Researcher: The binder covers a surface where a helix, neighboring strands and a loop form a nonpolar patch flanked by charged side chains and exposed backbone. It belongs to a putative Se/S carrier protein-like domain-containing protein from Oscillospiraceae.

The target sequence, possibly one domain of that protein, is: MDCCVIVFSSTHSAMRAEKHLTGRFPVTVMPTPRAVSASCGISLRFPPGDAAGVRAAMEELPGERGCWEIYRLAPDGKADPIVPA

The starting minibinder, of 93 residues, is: NKNLKKKLIKIYKKMKDAFKEVDKKFKDGDDDDLKEEFYSLLKKFFSVLFFLLQEADNSDDDDDDDDLEYQVDSFENSFENFEDDIREKIRRL

Predicted starting complex, target first:
Amino acid sequence: MDCCVIVFSSTHSAMRAEKHLTGRFPVTVMPTPRAVSASCGISLRFPPGDAAGVRAAMEELPGERGCWEIYRLAPDGKADPIVPA
Amino acid sequence: NKNLKKKLIKIYKKMKDAFKEVDKKFKDGDDDDLKEEFYSLLKKFFSVLFFLLQEADNSDDDDDDDDLEYQVDSFENSFENFEDDIREKIRRL
């Protein structure tokens, strides 16, 4: 599976992110992959081509800094964090 | 995987009870925004639950599916934290 995933520190952060991104990006709720260690078992999946836009949108959320991380899931199941340029 | 499916069914029953509790406790209140927030989150939990149930049905009991087991355990922990949040908010009504 080649996609990006947002993982969260809480269900509350996941909810706010989903509300913020829905309608702007094609996000889908999914279980948090084992390849990514996260406190919350609910994650959001989106196409890799939207990674820069989704990251920018997540940075718009006040008080959520440090509550989310974006990873790219390789077809072999490995998760690579997407860091700011 | 019968063990993971059994665990998910137990969580499903807890999720149904949480839905009934939210529906019952917020019926006469002025907290329609909070009620809608809880429904939206419960809907997301149900979506993940059904995804995990489908995966458990496709997995053999003898399978060493550590990824699926981790996902189920992580999901359960997240729901238990949400359950606590519901109870705390209802207690303040």
């Amino acid at each position: 599976m080649d996609c990006c995933v947002i993982v969260f520190s809480s269900t509350h952060s996941a909810m706010r992110a989903e509300k913020h991104l829905t309608g702007r990006f094609p996000v889908t709720v999914m279980p948090t992959p084992r390849a990514v260690s996260a406190s919350c078992g609910i994650s959001l999946r989106f196409p890799p081509g939207d990674a820069a836009g989704v990251r920018a949108a997540m940075e718009e959320l006040p008080g959520e800094r440090g509550c989310w991380e974006i990873y790219r899931l390789a077809p072999d199941g490995k998760a690579d964090p997407i860091v700011p340029a | 995987n019968k063990n993971l499916k059994k665990k998910l069914i137990k969580i499903y029953k807890k999720m149904k009870d949480a839905f009934k509790e939210v529906d019952k406790k917020f019926k006469d209140g002025d907290d329609d925004d909070l009620k809608e927030e809880f429904y939206s989150l419960l809907k997301k939990f149900f979506s993940v639950l059904f995804f995990l149930l489908q995966e458990a049905d496709n997995s053999d009991d003898d399978d060493d599916d550590d990824d699926l087991e981790y996902q189920v355990d992580s999901f359960e922990n997240s729901f238990e934290n949400f359950e606590d949040d519901i109870r705390e908010k209802i207690r303040r009504l």

How do they meet?

Modeller: The structures and outcomes here all come from computation, not measurement. The binder's second helix lies across target Thr11, Met15, Glu18, Pro31 and Ile42, while its third follows the target loop that includes Thr32 and Gly41.

Researcher: What does S40Y+S78T do?

Modeller: This variant is predicted to bind better and becomes the baseline, the design that further swaps build on. In the binder's second helix, Ser40 has no lasting contact, whereas Tyr40 reaches target Glu18 and Lys19 and hydrogen bonds to Glu18. In the third helix, Thr78 keeps serine's hydrogen bond to the target's Gly41 backbone. Binder Val48 also gains contact with target Val29. Tyrosine's reach is a plausible explanation, but the swaps come together, so neither can take the credit.

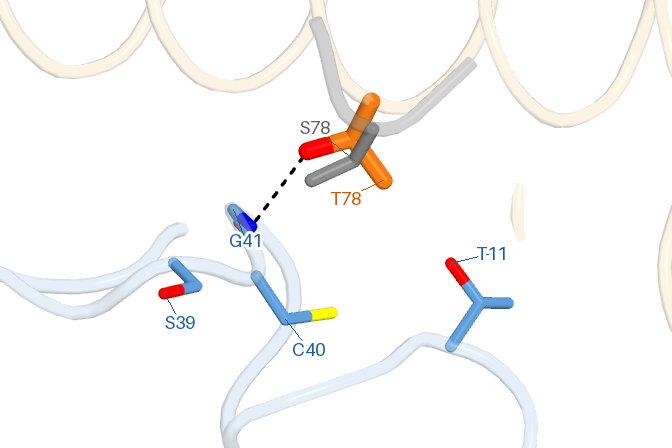
S78T is shown with the old side chain in gray, the new one in orange, and target Thr11, Ser39, Cys40 and Gly41 in blue. These views use one predicted model apiece and draw its polar contacts as dashes; a bond that most other predictions lack is treated as absent in the text.

Researcher: What about F45M, in the second helix?

Modeller: It is predicted to be neutral, so Phe45 stays. The ring rests against target Thr11 and Ile42, while methionine touches only Ile42. A flexible nonpolar side chain apparently does enough here.

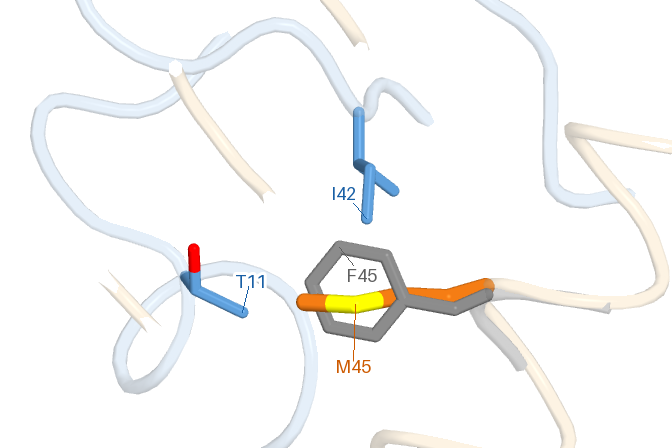
F45M is shown beside target Thr11 and Ile42.

Researcher: And F51V+Y70A?

Modeller: The pair is predicted to be tolerated, with no gain, and the baseline stands. Valine keeps phenylalanine's contact with target Pro31. In the third helix, Tyr70 lies against target Pro33 and Arg34, and alanine retains only Arg34. Neither ring seems essential in this setting, though opposing effects could cancel.

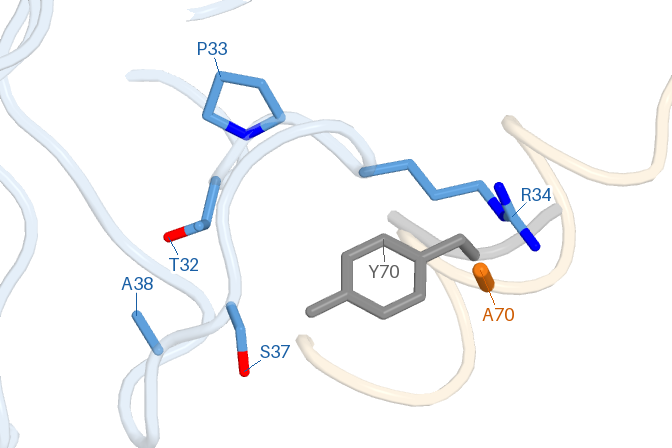
Y70A is shown with target Thr32, Pro33, Arg34, Ser37 and Ala38.

Researcher: How does Y40L+V48H fare?

Modeller: It is predicted to be severely damaging and is dropped. In the baseline, binder Tyr40 hydrogen bonds to target Glu18, and Val48 nestles among target Val29, Met30, Pro31 and Ile42. The variant cannot be placed reliably, so its contacts are unknown. Leucine cannot make that hydrogen bond, and a larger, polar histidine may suit the nonpolar patch poorly; either could matter.

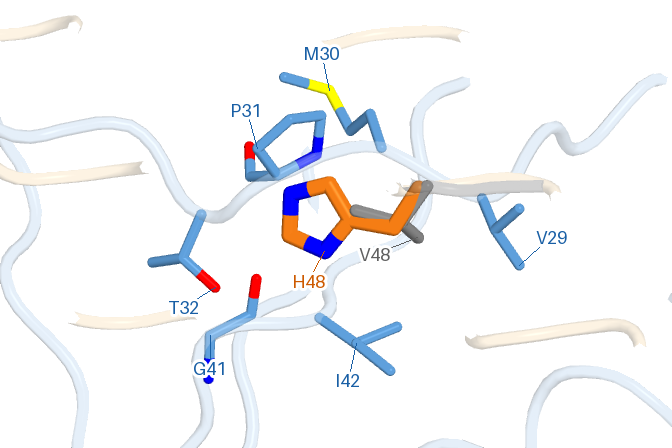
V48H is laid onto the earlier design's pose, near target Val29, Met30, Pro31 and Ile42.

Researcher: What happens with F51V+S74N?

Modeller: This pair is computed to be favorable, and both swaps enter the baseline. Val51 again preserves the contact with target Pro31. In the third helix, Ser74 only grazes target Cys40 and Gly41, whereas Asn74 sits against Gly41 and hydrogen bonds to the target's Ala38 backbone. Binder Tyr70 also gains a hydrogen bond to that backbone and a contact with target Ser37. The longer amide may secure the loop, although this variant does not isolate it.

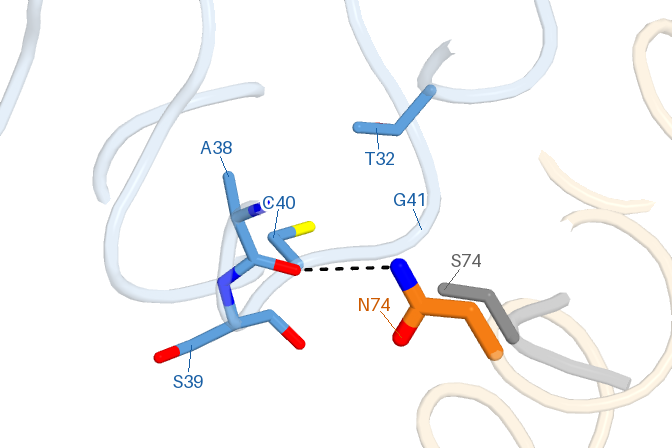
S74N is shown by target Thr32, Ala38, Ser39, Cys40 and Gly41.

Researcher: And V48Y+T78Y?

Modeller: The variant is predicted to bind far more weakly, so both are discarded. No trustworthy arrangement of the complex emerges. Binder Val48 fits against the target's nonpolar strands and Thr78 bonds to its Gly41 backbone, so a bulky ring at either site might hold the helices away.

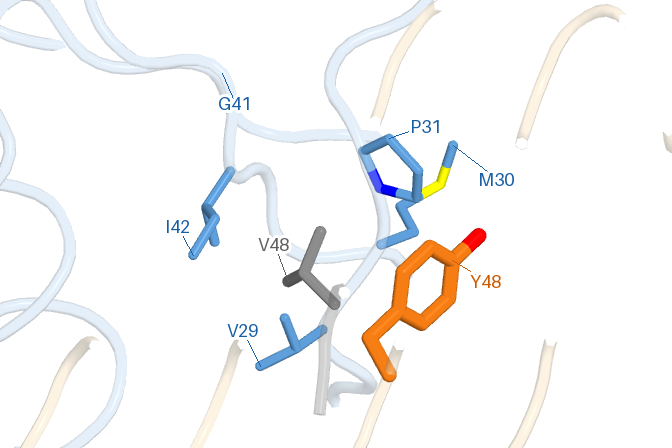
V48Y is shown with target Val29, Met30, Pro31, Gly41 and Ile42.

Researcher: What does D66E do in the third helix?

Modeller: Predicted binding is essentially unchanged, and Asp66 remains. Aspartate just brushes target Arg34, while the longer glutamate forms a salt bridge with it. That may bring little because water competes for the charges, or because binder Asp67 already pairs with the same arginine.

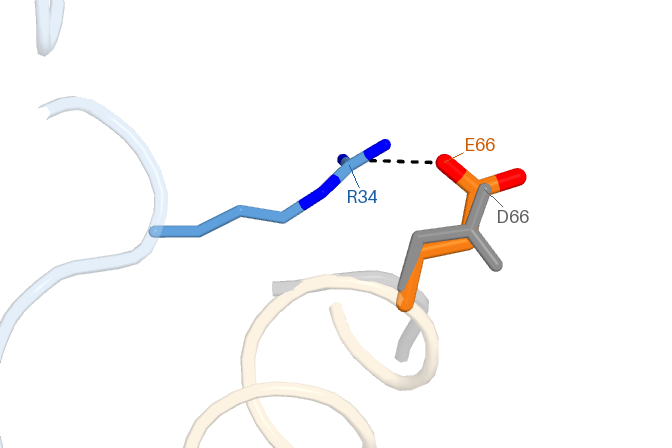
D66E is shown next to target Arg34.

Researcher: How about F45L+D67L?

Modeller: Together they are predicted to be strongly deleterious, and neither is kept. Leu45 holds on to target Ile42 but loses Thr11. Leu67 still touches target Arg34 but cannot form aspartate's salt bridge. Binder Tyr40 also loses target Met15, and binder Tyr70 loses target Pro33 and Ser37. Since F45M gives up Thr11 without penalty, the missing charge is a reasonable suspect, but leucine's branched shape at position 45 could also contribute.

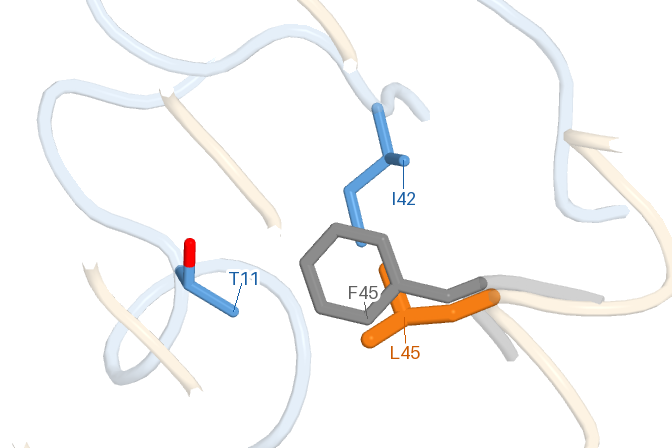
F45L is shown beside target Thr11 and Ile42.

Researcher: And D17K, in the first helix?

Modeller: The charge reversal is predicted to be neutral and is not carried forward. Neither side chain makes lasting contact with the target, which probably explains the indifference.

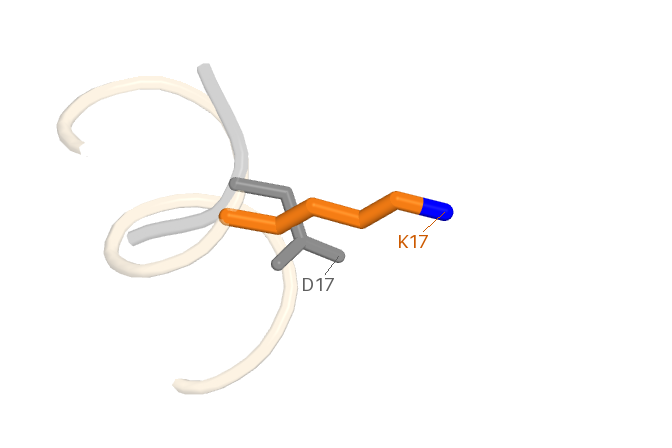
D17K is shown with no target residue near enough to draw.

Researcher: What about Q71M, in the third helix?

Modeller: It is computed to be highly unfavorable, so Gln71 stays. Glutamine touches target Pro31, and methionine extends that to Thr32 and Pro33. Meanwhile binder Tyr40 loses target Met15, and binder Tyr70 loses target Ser37. The local contacts do not explain so large a penalty. Glutamine hydrogen bonds to the target's Thr32 backbone in the starting design, which hints that a polar amide suits this spot.

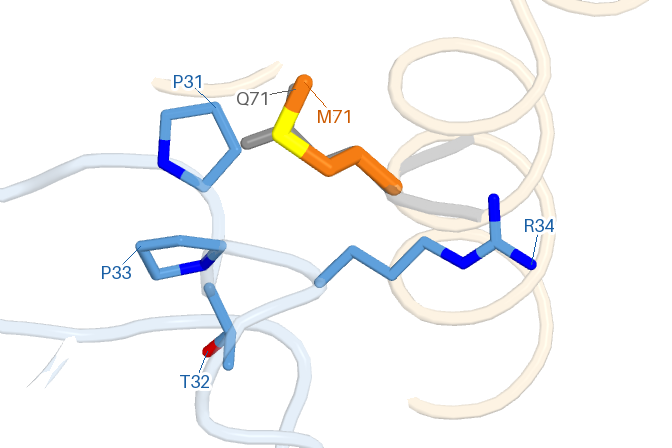
Q71M is shown along target Pro31, Thr32, Pro33 and Arg34.

Researcher: What comes of N74G?

Modeller: That variant is predicted to bind worse and is set aside. Glycine loses asparagine's hydrogen bond to the target's Ala38 backbone and scarcely reaches Gly41. Binder Tyr70 also loses its own bond to target Ala38 and its contacts with Pro33 and Ser37. This suggests that Asn74 both grips the loop and helps seat the tyrosine one helical turn away.

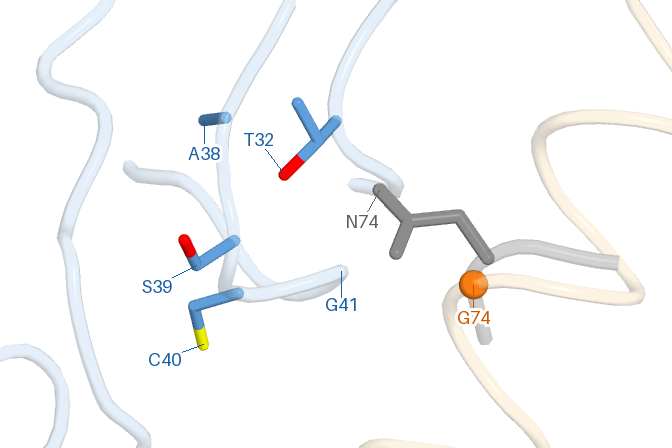
N74G is shown by target Thr32, Ala38, Ser39, Cys40 and Gly41.

Researcher: And L41T, in the second helix?

Modeller: The swap is predicted to be beneficial and joins the baseline. Leucine touches target Thr11 and Met15, while threonine touches only Met15. A smaller, more polar residue may sit more comfortably against the target helix, but the contacts alone do not account for the gain.

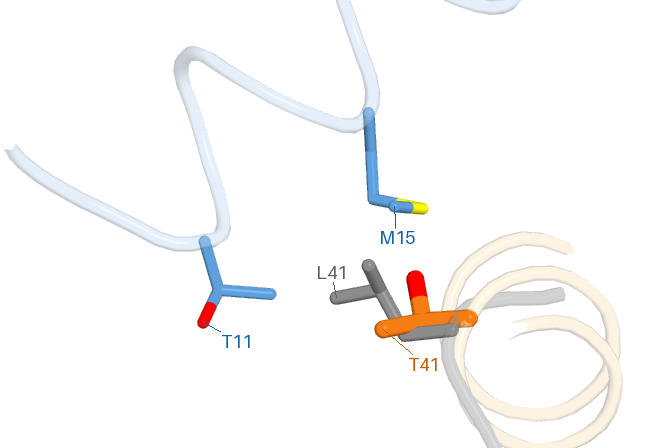
L41T is shown with target Thr11 and Met15.

Researcher: What does S47K do, further along that helix?

Modeller: It is predicted to be tolerated without benefit, so Ser47 remains. Serine skims target Val29, and lysine's longer chain lies against it. The cost of restraining a flexible side chain may offset the added contact.

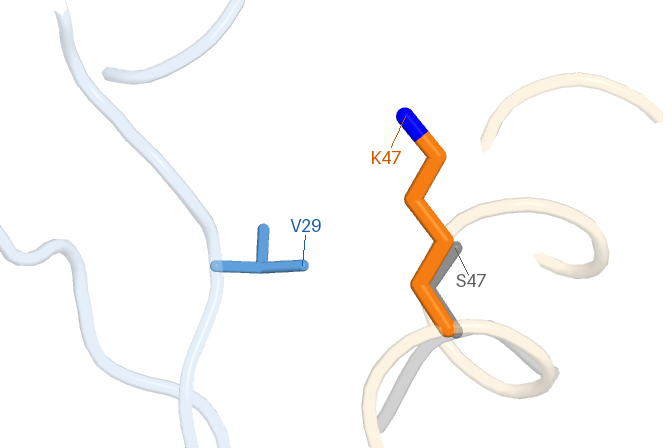
S47K is shown next to target Val29.

Researcher: How about E55Q?

Modeller: Removing this charge is computed to make no real difference, and the baseline holds. Neither glutamate nor glutamine engages the target steadily from this part of the second helix.

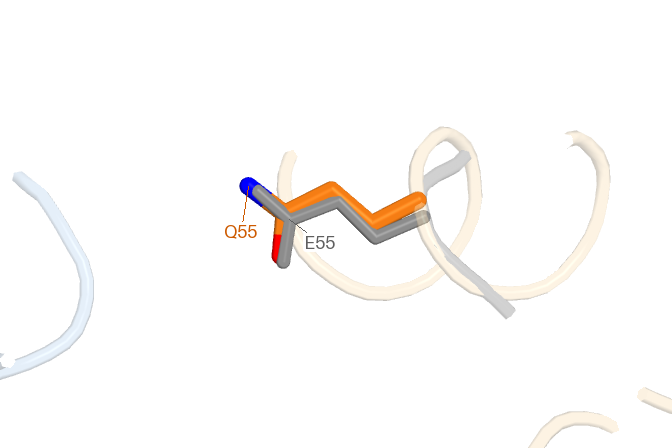
E55Q is shown with no target residue in drawing range.

Researcher: And K35R?

Modeller: The variant is predicted to bind about as well as the baseline, which keeps Lys35. The swap preserves a positive charge in the second helix, and neither residue has a stable partner on the target.

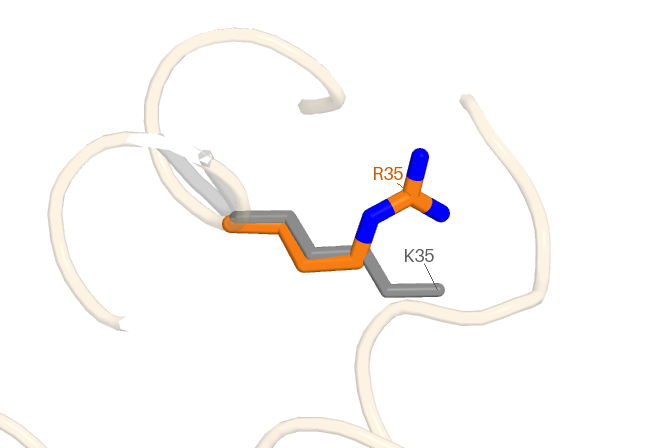
K35R is shown without target residues, none being close enough.

Researcher: What about K13R?

Modeller: It is predicted to be neutral and is not adopted. In the first helix, lysine and arginine alike make no sustained contact with the target.

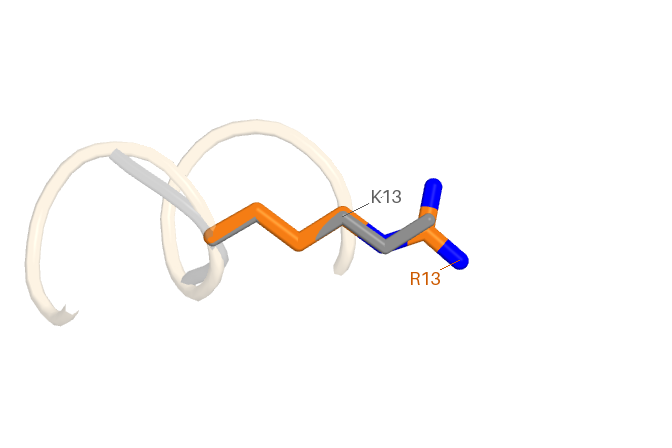
K13R is shown with the target too distant to draw.

Researcher: Which design comes out best overall?

Modeller: The one carrying S40Y+L41T+F51V+S74N+S78T. It is predicted to bind far more tightly than the starting design, and its interface is modelled with confidence.

Its sequence is: NKNLKKKLIKIYKKMKDAFKEVDKKFKDGDDDDLKEEFYYTLKKFFSVLFVLLQEADNSDDDDDDDDLEYQVDNFENTFENFEDDIREKIRRL

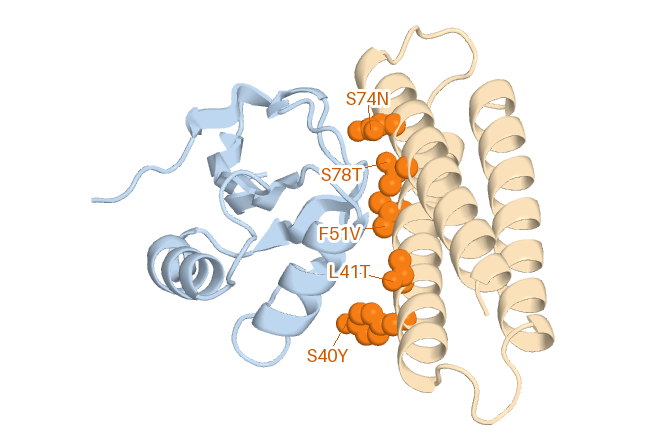
The whole final complex shows the target in pale blue and the binder in pale orange, with side chains that differ from the start as orange spheres.

Researcher: So what does this target want from a binder?

Modeller: The predictions favor a compact nonpolar center with polar contacts around it. Binder Val48 covers the target's strands, Val51 and Leu52 meet its Pro31, and phenylalanine or methionine at position 45 meets its Ile42. Facing the target helix, they favor threonine over leucine at binder position 41, in a design where Tyr40 hydrogen bonds to target Glu18 and Lys44 pairs with its charge.

Along the target loop, the favored binder has amides at Gln71 and Asn74, with Tyr70, Asn74 and Thr78 bonding to backbone, and Asp67 pairing with target Arg34 nearby. The predictions argue against methionine at binder position 71 and glycine at 74. On the less certain evidence of paired swaps, they also discourage bulky rings at 48 or 78 and losing the negative charge at 67.